# Mutational analysis of a minibinder against the 5'-deoxynucleotidase YBR242W

The binder covers a surface of the Saccharomycetaceae 5'-deoxynucleotidase YBR242W where a loop bearing proline and valine side chains lies beside helices carrying lysines and aspartates. All structures are predicted, and each outcome comes from comparing modelled interfaces, with nothing measured.

Target sequence: MTATITNKKSCSGSVEAGKTRLTTEWKPESQVPQYVKNELSKPHPNYILAFLNVVQQLKIQRRTGYLDLGIKECESISDHMYRLSIITMLIKDSRVNRDKCVRIALVHDIAESLVGDITPVDPIGKEEKHRREWETIKYLCNALIKPYNEIAAKEIMDDWLAYENVTSLEARYVKDIDKYEMLVQCFEYEREYKGTKNFDDFFGAVASIKTDEVKGWTSDLVVQRQKYFADLTQSITK

Starting minibinder, 69 residues: MRRRRRRFSIFSWIDWDDIEDLDSFLAKLRMMIRRGASPEIIENFIRNFAASSGDVDLDEAFDQYRELL

Predicted structure:
């Protein structure tokens, strides 16, 4: 039986589950620390500090895939975003505005400060993930940045949207370099743990890299990694 | 750590780009099966693929999974 079917999914069997008593949809405000909410309720909030206090979450949230593999002092989300931004400064492709890449890289995951990392194995679908991230970027820009600097709010929003919708070569490069930075980090962990942890599953991401320049960087990384493990095996068998 | 209270799995590194086409989805699904992913993790992955696919609905996606077992 192939699956054909069809069906409209009837949520009819649980009508109330098909919609919503979910008047309590997820909102970014529910994730904002209480002391930040207290500041925002003052007659004259310090919007710069409130924004920075939310961004702090990127500095303390660890990259969960590494924790799951037992990396005890794994990098934070902001550590990843920082090195990603540094790498974009190295692009040689003359069609690319590197300053734009740096800005896109710095803000591309900023919504994770309140949403966290939602992945395809989570019980939250891509549309709800996008809705949460969109509500969060609107909140960050309109409630925290715009009251102080409307131009900065618009620029951050536009750079985030460029990444999200892949509307430029710069955004494509940032998406490729995001995967490349992860692979560099995986190999650094493999060396730190003397090859006792293996990140082969992460290296499937090579197939998702589209730009020629980043493909070249990634190929060189893979060659160096192969030599590391080959040398390590010879050392053990001596 | 508090992040582990979210029922994290070793599959949290899988990206949404990995489910934009059937071949990528099946490659990751095979890997998840070999690594012993829980039924909940597999079901979430299949549902998210079917929801994002224009051509493969949920029943078809589960049929593909059963063909791998």
């Amino acid at each position: 039986m192939t699956a054909t079917i069809t069906n409209k999914k009837s949520c009819s069997g649980s009508v109330e589950a098909g919609k919503t008593r979910l008047t309590t949809e997820w909102k970014p405000e529910s994730q904002v620390p209480q002391y930040v909410k207290n500041e925002l309720s003052k007659p004259h909030p310090n919007y710069i500090l409130a924004f920075l206090n939310v961004v702090q979450q990127l500095k303390i949230q660890r990259r969960t895939g590494y924790l799951d593999l037992g990396i005890k002092e794994c990098e934070s989300i902001s550590d990843h975003m920082y090195r990603l931004s540094i790498i974009t400064m190295l692009i040689k492709d003359s069609r690319v505005n590197r300053d734009k890449c740096v800005r896109i890289a710095l803000v591309h995951d900023i919504a994770e400060s309140l949403v966290g990392d939602i992945t395809p194995v989570d019980p939250i679908g891509k549309e709800e993930k996008h809705r949460r991230e969109w509500e969060t970027i609107k909140y960050l820009c309109n409630a925290l940045i715009k009251p102080y600097n409307e131009i900065a709010a618009k620029e951050i929003m536009d750079d985030w949207l460029a990444y999200e919708n892949v509307t430029s070569l710069e955004a494509r490069y940032v998406k490729d370099i995001d995967k490349y930075e992860m692979l560099v980090q995986c190999f650094e962990y493999e060396r730190e743990y003397k090859g006792t942890k293996n990140f082969d599953d992460f290296f499937g991401a090579v197939a998702s890299i589209k730009t020629d320049e980043v493909k070249g960087w990634t190929s060189d990384l893979v060659v160096q990694r192969q030599k590391y493990f080959a040398d390590l095996t010879q050392s053990i068998t001596k | 750590m508090r992040r582990r209270r979210r029922r994290f799995s070793i599959f949290s590194w899988i990206d949404w780009d990995d489910i934009e086409d059937l071949d990528s989805f099946l490659a990751k699904l095979r890997m998840m099966i070999r690594r012993g992913a829980s039924p909940e993790i597999i079901e979430n992955f299949i549902r998210n693929f079917a929801a994002s696919s224009g051509d493969v609905d949920l029943d078809e996606a589960f049929d593909q999974y059963r063909e791998l077992l």

The binder's third helix and the loop after its first helix gather around target P120 and V121. Its first helix meets target T64 and D68, and its second meets target D201. Each round mutates the parent sequence, the best design so far, and is compared with it.

## Round 1: W13F + K28Y

Binder loop residue W13 rests against target D201 and F202, while K28 in helix 2 makes no steady contact. Predicted affinity increases, and both mutations enter the parent sequence. The pose shifts, with F13 keeping the same partners and Y28 forming no lasting contact. The smaller ring may fit better, although neither mutation is tested alone.

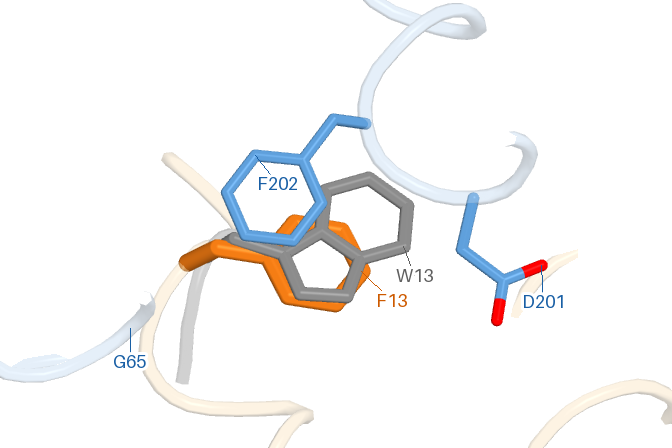
W13F beside target G65, D201 and F202, with the old side chain gray, the new one orange and target residues blue. Here and below, any dashes link polar atoms that lie close in one sampled model; the description keeps to bonds found in a majority of the models.

## Round 2: I10Q + F13G

In binder helix 1, I10 lies against target D68 and L69, while F13 meets target D201 and F202. The variant scores below the parent sequence and is dropped. Both new residues only graze the target in a shifted pose. Lost hydrophobic packing probably outweighs gains elsewhere, including a salt bridge from binder E20 to target K210.

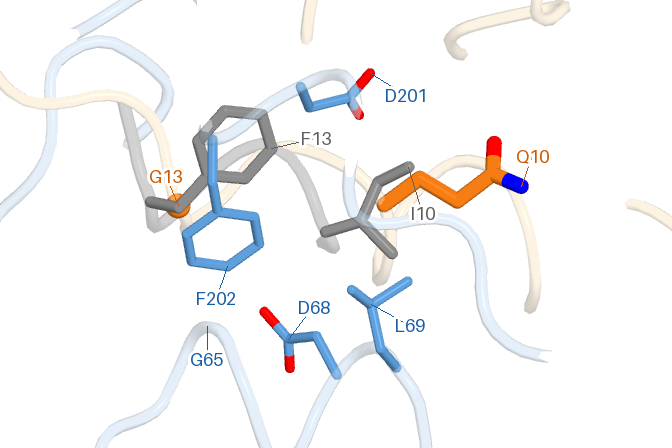
I10Q + F13G with target G65, D68, L69, D201 and F202.

## Round 3: S9A

Binder S9, in helix 1, brushes target D68. Predicted affinity is essentially unchanged, so the parent sequence stands. A9 sits against target T64 and D68, with a backbone hydrogen bond to the latter, suggesting that the serine hydroxyl is dispensable.

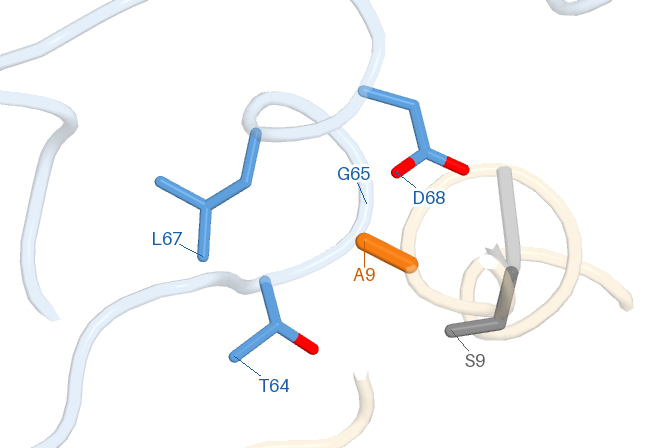
S9A with target T64, G65, L67 and D68.

## Round 4: I14L + D15I

In the binder loop, I14 contacts target P120, and D15 forms a salt bridge with target K179 near the like-charged target D178. The result is a poorer predicted binder and is not kept. L14 still meets P120 and I15 lies against K179, but the pose shifts and binder I10 loses its packing against target D68. Altered side-chain shape at either position could be responsible.

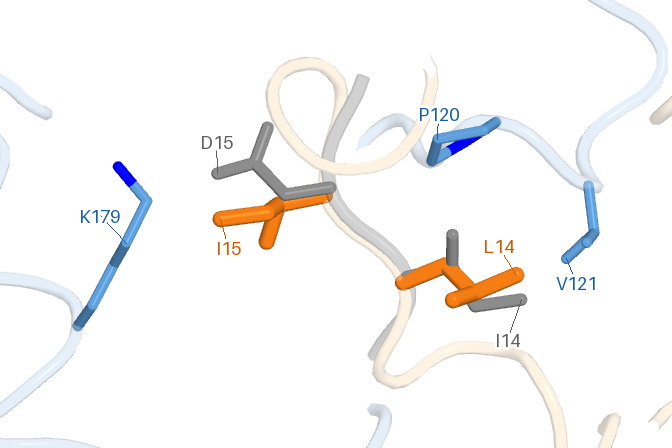
I14L + D15I with target P120, V121 and K179.

## Round 5: R35K + E43Q

Binder R35 in helix 2 pairs with target D201, while E43 in helix 3 has no stable partner. The variant scores level with the parent sequence, which is retained. K35 preserves the salt bridge and Q43 only skims target M1, so either positive side chain appears to serve at position 35.

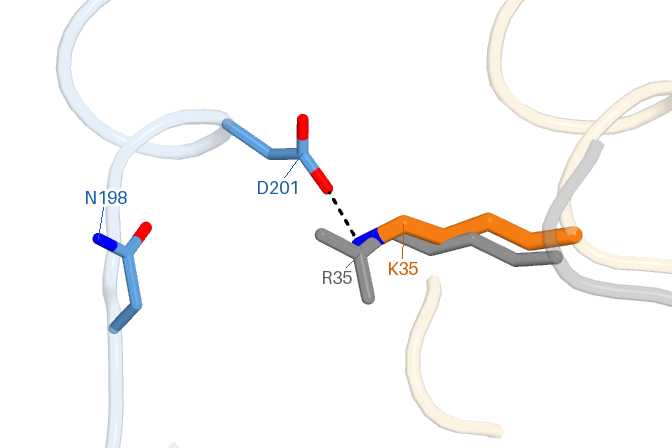
R35K with target N198 and D201.

## Round 6: D18K

Binder loop residue D18 makes a salt bridge with target K179 and a hydrogen bond to target S208. Predicted affinity decreases sharply, and the mutation is rejected. K18 merely rests against S208, and the pose shifts, moving binder F13 off target D201. The charge reversal probably turns attraction to K179 into repulsion.

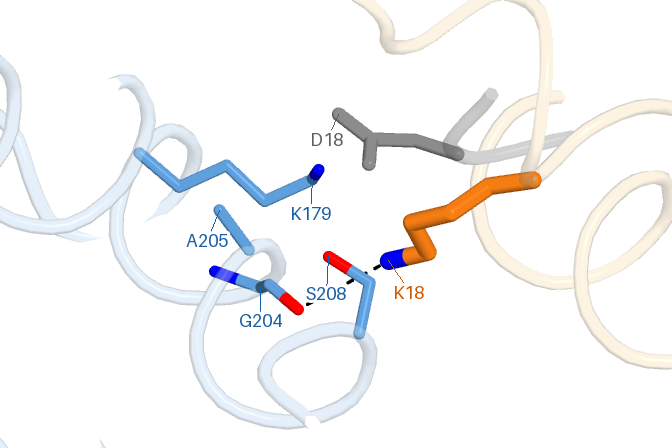
D18K with target K179, G204, A205 and S208.

## Round 7: D15A

Binder D15 bridges to target K179 while lying close to target D178. The variant scores above the parent sequence and replaces it. A15 makes only light contact with target P120 and K179, and binder D17 switches its salt bridge from target K175 to K179. Alanine plausibly relieves repulsion from D178 without adding bulk, while neighbouring aspartates keep K179 paired.

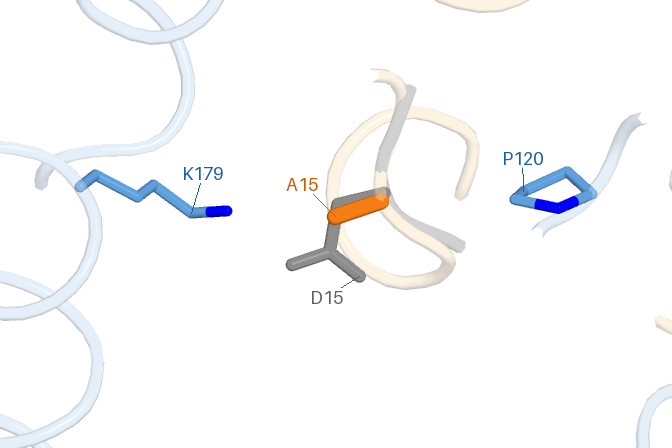
D15A with target P120 and K179.

## Round 8: R4Q + Y28N

R4, near the binder's N-terminus, has no steady contact, and Y28 grazes target D201, G204 and A205. Predicted affinity decreases, so neither mutation is kept. Neither new residue engages the target. The loss of tyrosine's light contact may matter, but the contacts offer little explanation.

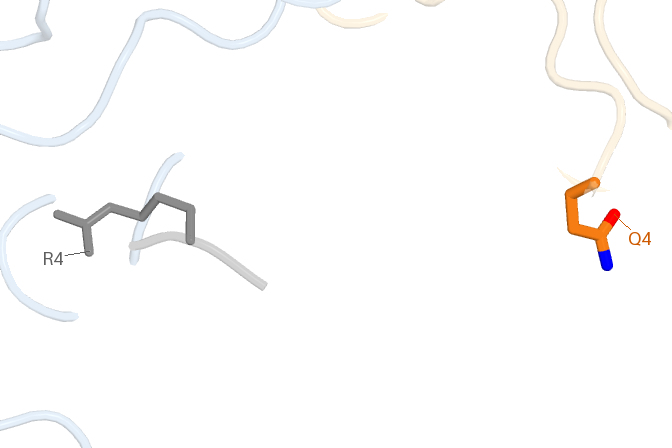
R4Q, with the old binder laid onto the new pose and no target residue close enough to draw.

## Round 9: R6Y + F11V

Binder R6 in helix 1 brushes target T64 and D117, and loop residue F11 covers target V121. This pair gives a far poorer predicted binder and is discarded. Y6 has no steady contact, and V11 still meets V121. Target D68 loses its hydrogen bond to the binder's S9 backbone and its packing with binder I10, so either mutation may unsettle helix 1.

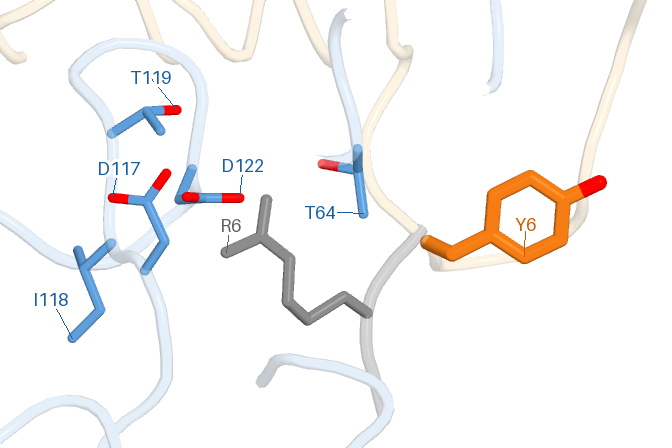
R6Y with target T64, D117, I118, T119 and D122.

## Round 10: F13I + N48Q

Binder F13 contacts target D201 and F202, while N48 in helix 3 hydrogen-bonds to the backbone of target P120 and D122. The variant scores far below the parent sequence and is dropped. It cannot be placed reliably, leaving its contacts unknown. Losing the ring or lengthening the amide side chain could each disturb the fit.

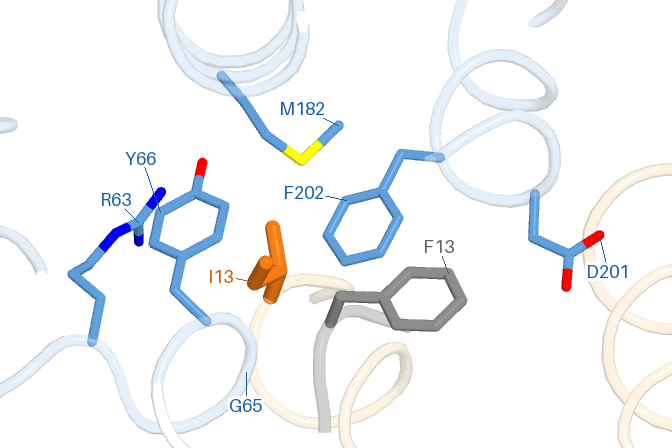
F13I with target R63, G65, Y66, M182, D201 and F202.

## Round 11: F11L + D18E

In the binder loop, F11 meets target V121, and D18 bonds to target K179 and S208. Predicted affinity decreases greatly, and the parent sequence stands. L11 retains its contact, whereas E18 touches both partners without the salt bridge or hydrogen bond. Side-chain length may therefore matter alongside charge at position 18, though F11L could also contribute.

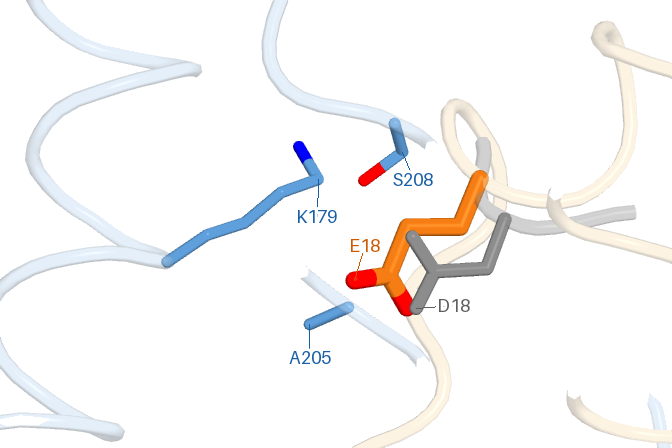
D18E with target K179, A205 and S208.

## Round 12: F13Y + F45M

Binder F13 lies against target D201 and F202, and F45 in helix 3 covers target P120 and V121. A much poorer predicted binder results and is set aside. No dependable pose emerges. The added hydroxyl may be hard to accommodate, or flexible methionine may cover the target loop less well than a ring.

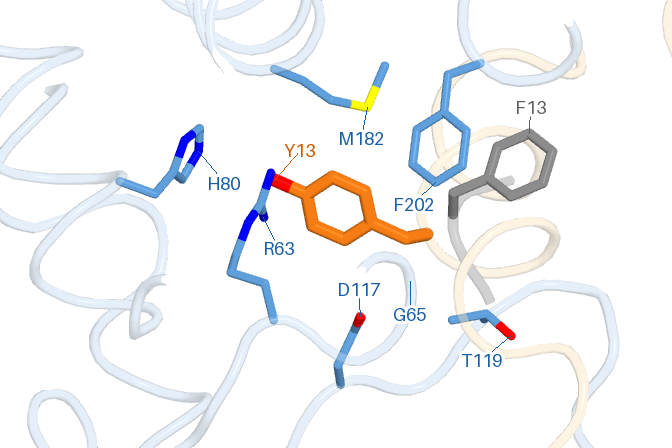
F13Y laid onto the earlier design's pose, with target residues including R63, G65, H80 and F202.

## Round 13: I19A + A51D

Binder loop residue I19 touches target P120, while A51 in helix 3 has no steady contact. The variant scores far below the parent sequence and is not kept. Neither new residue holds a target contact, and new salt bridges to target K126 and K175 do not compensate. Reduced packing around P120 is a plausible cause, as is aspartate's poor suitability for helices.

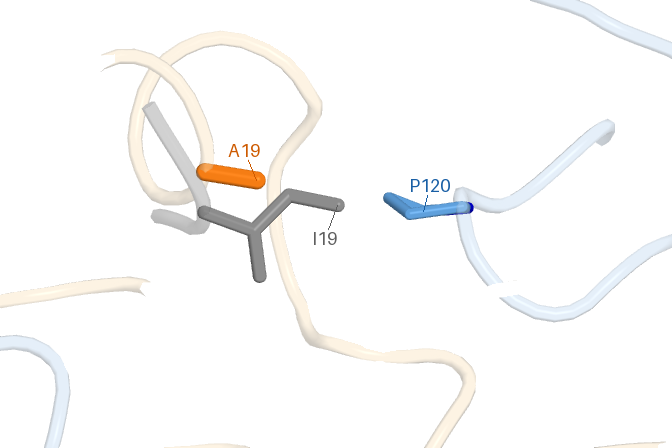
I19A with target P120.

## Round 14: F11D + N44S

Binder F11 contacts target V121, and N44 in helix 3 hydrogen-bonds to that valine's backbone while lying along target V121 to P123. Predicted affinity decreases steeply, and both mutations are rejected. The model finds no trustworthy placement. A charge beside the valine is likely unfavorable, and serine may be too short to reach the backbone.

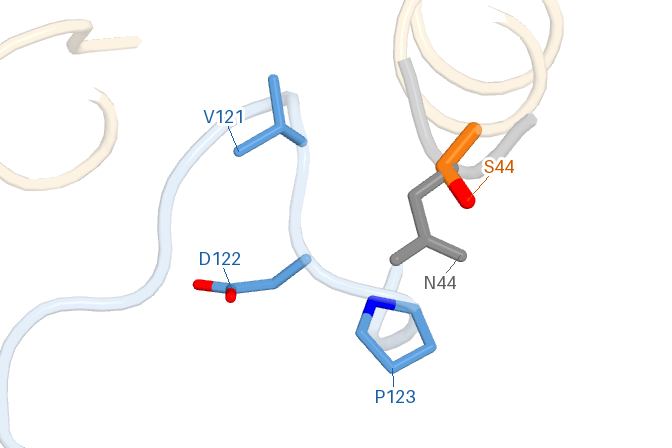
N44S with target V121, D122 and P123.

## Round 15: I10A + D55L

Binder I10 contacts target D68 and L69, with a backbone hydrogen bond to D68, while loop residue D55 has no stable partner. The variant is a better predicted binder and becomes the parent sequence. A10 only skims D68, and L55 makes no steady contact. Binder S12 gains a hydrogen bond to target T64 as binder S9 loses its bond to D68. This rearrangement may help, but neither mutation can be credited alone.

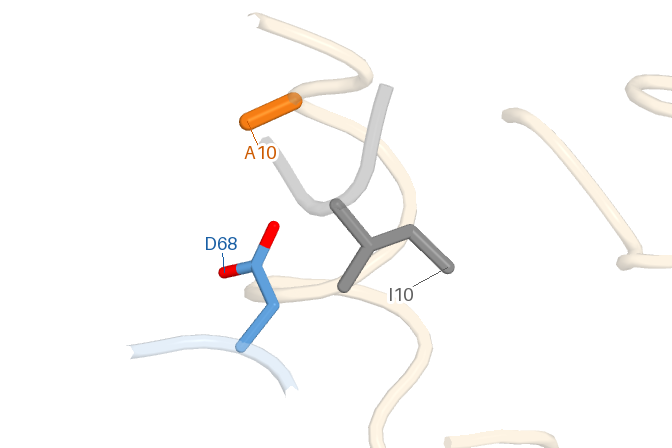
I10A with target D68, the old binder laid onto the new pose.

## Round 16: F13W + A15D

Both mutations restore starting residues, where binder F13 meets target D201 and F202 and A15 grazes target P120 and K179. Predicted affinity decreases, so the parent sequence is retained. W13 keeps the same partners, while D15 takes over the K179 salt bridge from binder D17 and again approaches target D178. This is consistent with the repulsion inferred in round 7.

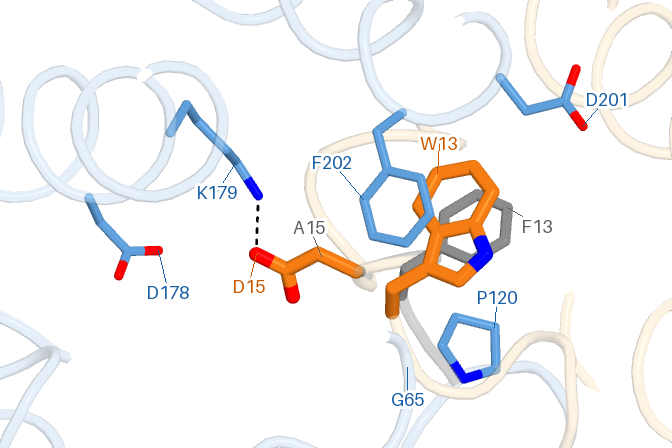
F13W + A15D with target residues including D178, K179, D201 and F202.

## Round 17: R7N

Binder R7 in helix 1 has no lasting target contact. The variant scores about the same as the parent sequence and is not adopted. The pose shifts and N7 just reaches target T64, suggesting a peripheral position.

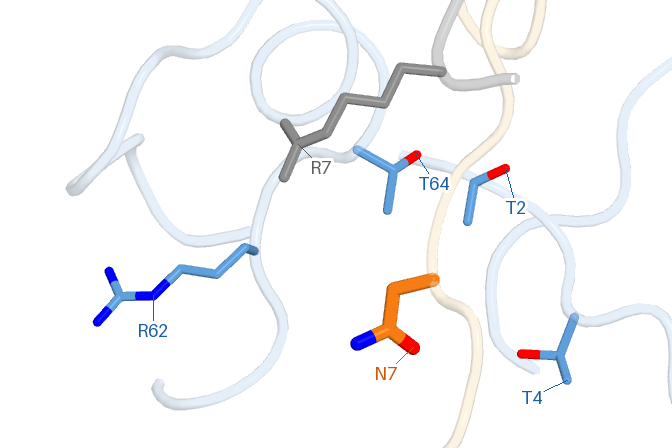
R7N with target T2, T4, R62 and T64, the old binder laid onto the new pose.

## Round 18: S12N + F13L

In the binder loop, S12 hydrogen-bonds to target T64, and F13 rests against target D201 and F202. The result is a poorer predicted binder and is dropped. In a shifted pose, N12 bonds to target T119, and L13 meets target G65, Y66, F199 and F202. These new contacts apparently do not make up for the original arrangement.

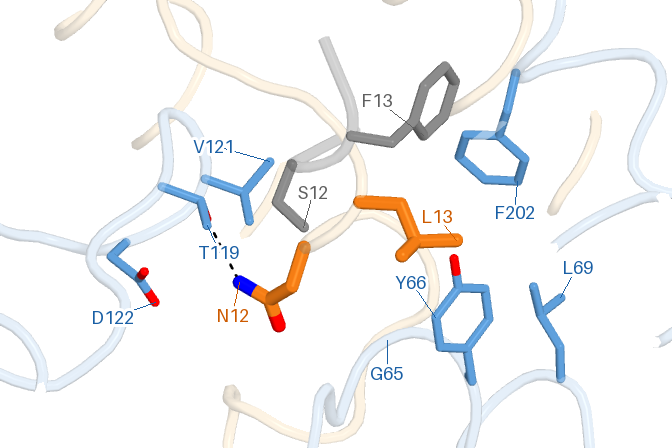
S12N + F13L with target residues including G65, Y66, T119 and F202.

## Final design and interface preferences

The best design comes from round 15, carries I10A + W13F + D15A + K28Y + D55L, and scores far above the start, with a confidently predicted interface.

Final sequence: MRRRRRRFSAFSFIAWDDIEDLDSFLAYLRMMIRRGASPEIIENFIRNFAASSGLVDLDEAFDQYRELL

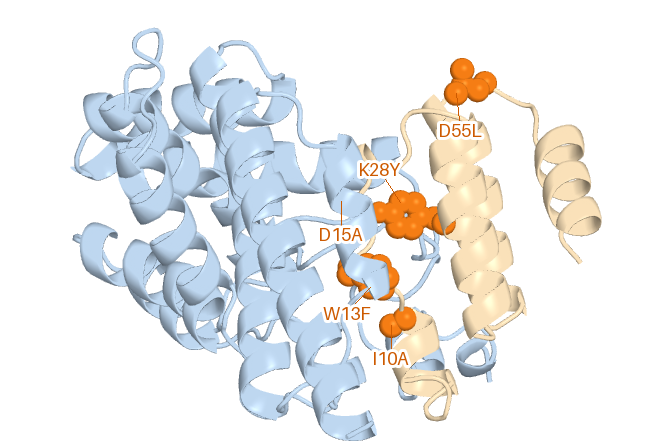
The final complex, with the target pale blue, the binder pale orange and side chains that differ from the start as orange spheres.

The predictions favor a hydrophobic cradle for target P120 and V121, built from binder F11, I19, I41 and F45. Binder W16, N44 and N48 add hydrogen bonds to the same target loop's backbone. W16 and I41 are never mutated, and the others change only in pairs, so their individual importance is inferred.

Around this core, the predictions favor phenylalanine at binder position 13 against target F202, aspartate at 18 for target K179 and S208, and a small neutral residue at 15 near target D178. Arginine or lysine at binder position 35 suits target D201, and serine at 12 reaches target T64. Binder positions 7 and 9 tolerate the changes tried.

The models disfavor a positive charge at binder position 18 and aspartate at 15. They also rate every variant that alters the cradle or its two asparagines as a much poorer predicted binder, even when the substitutions look conservative.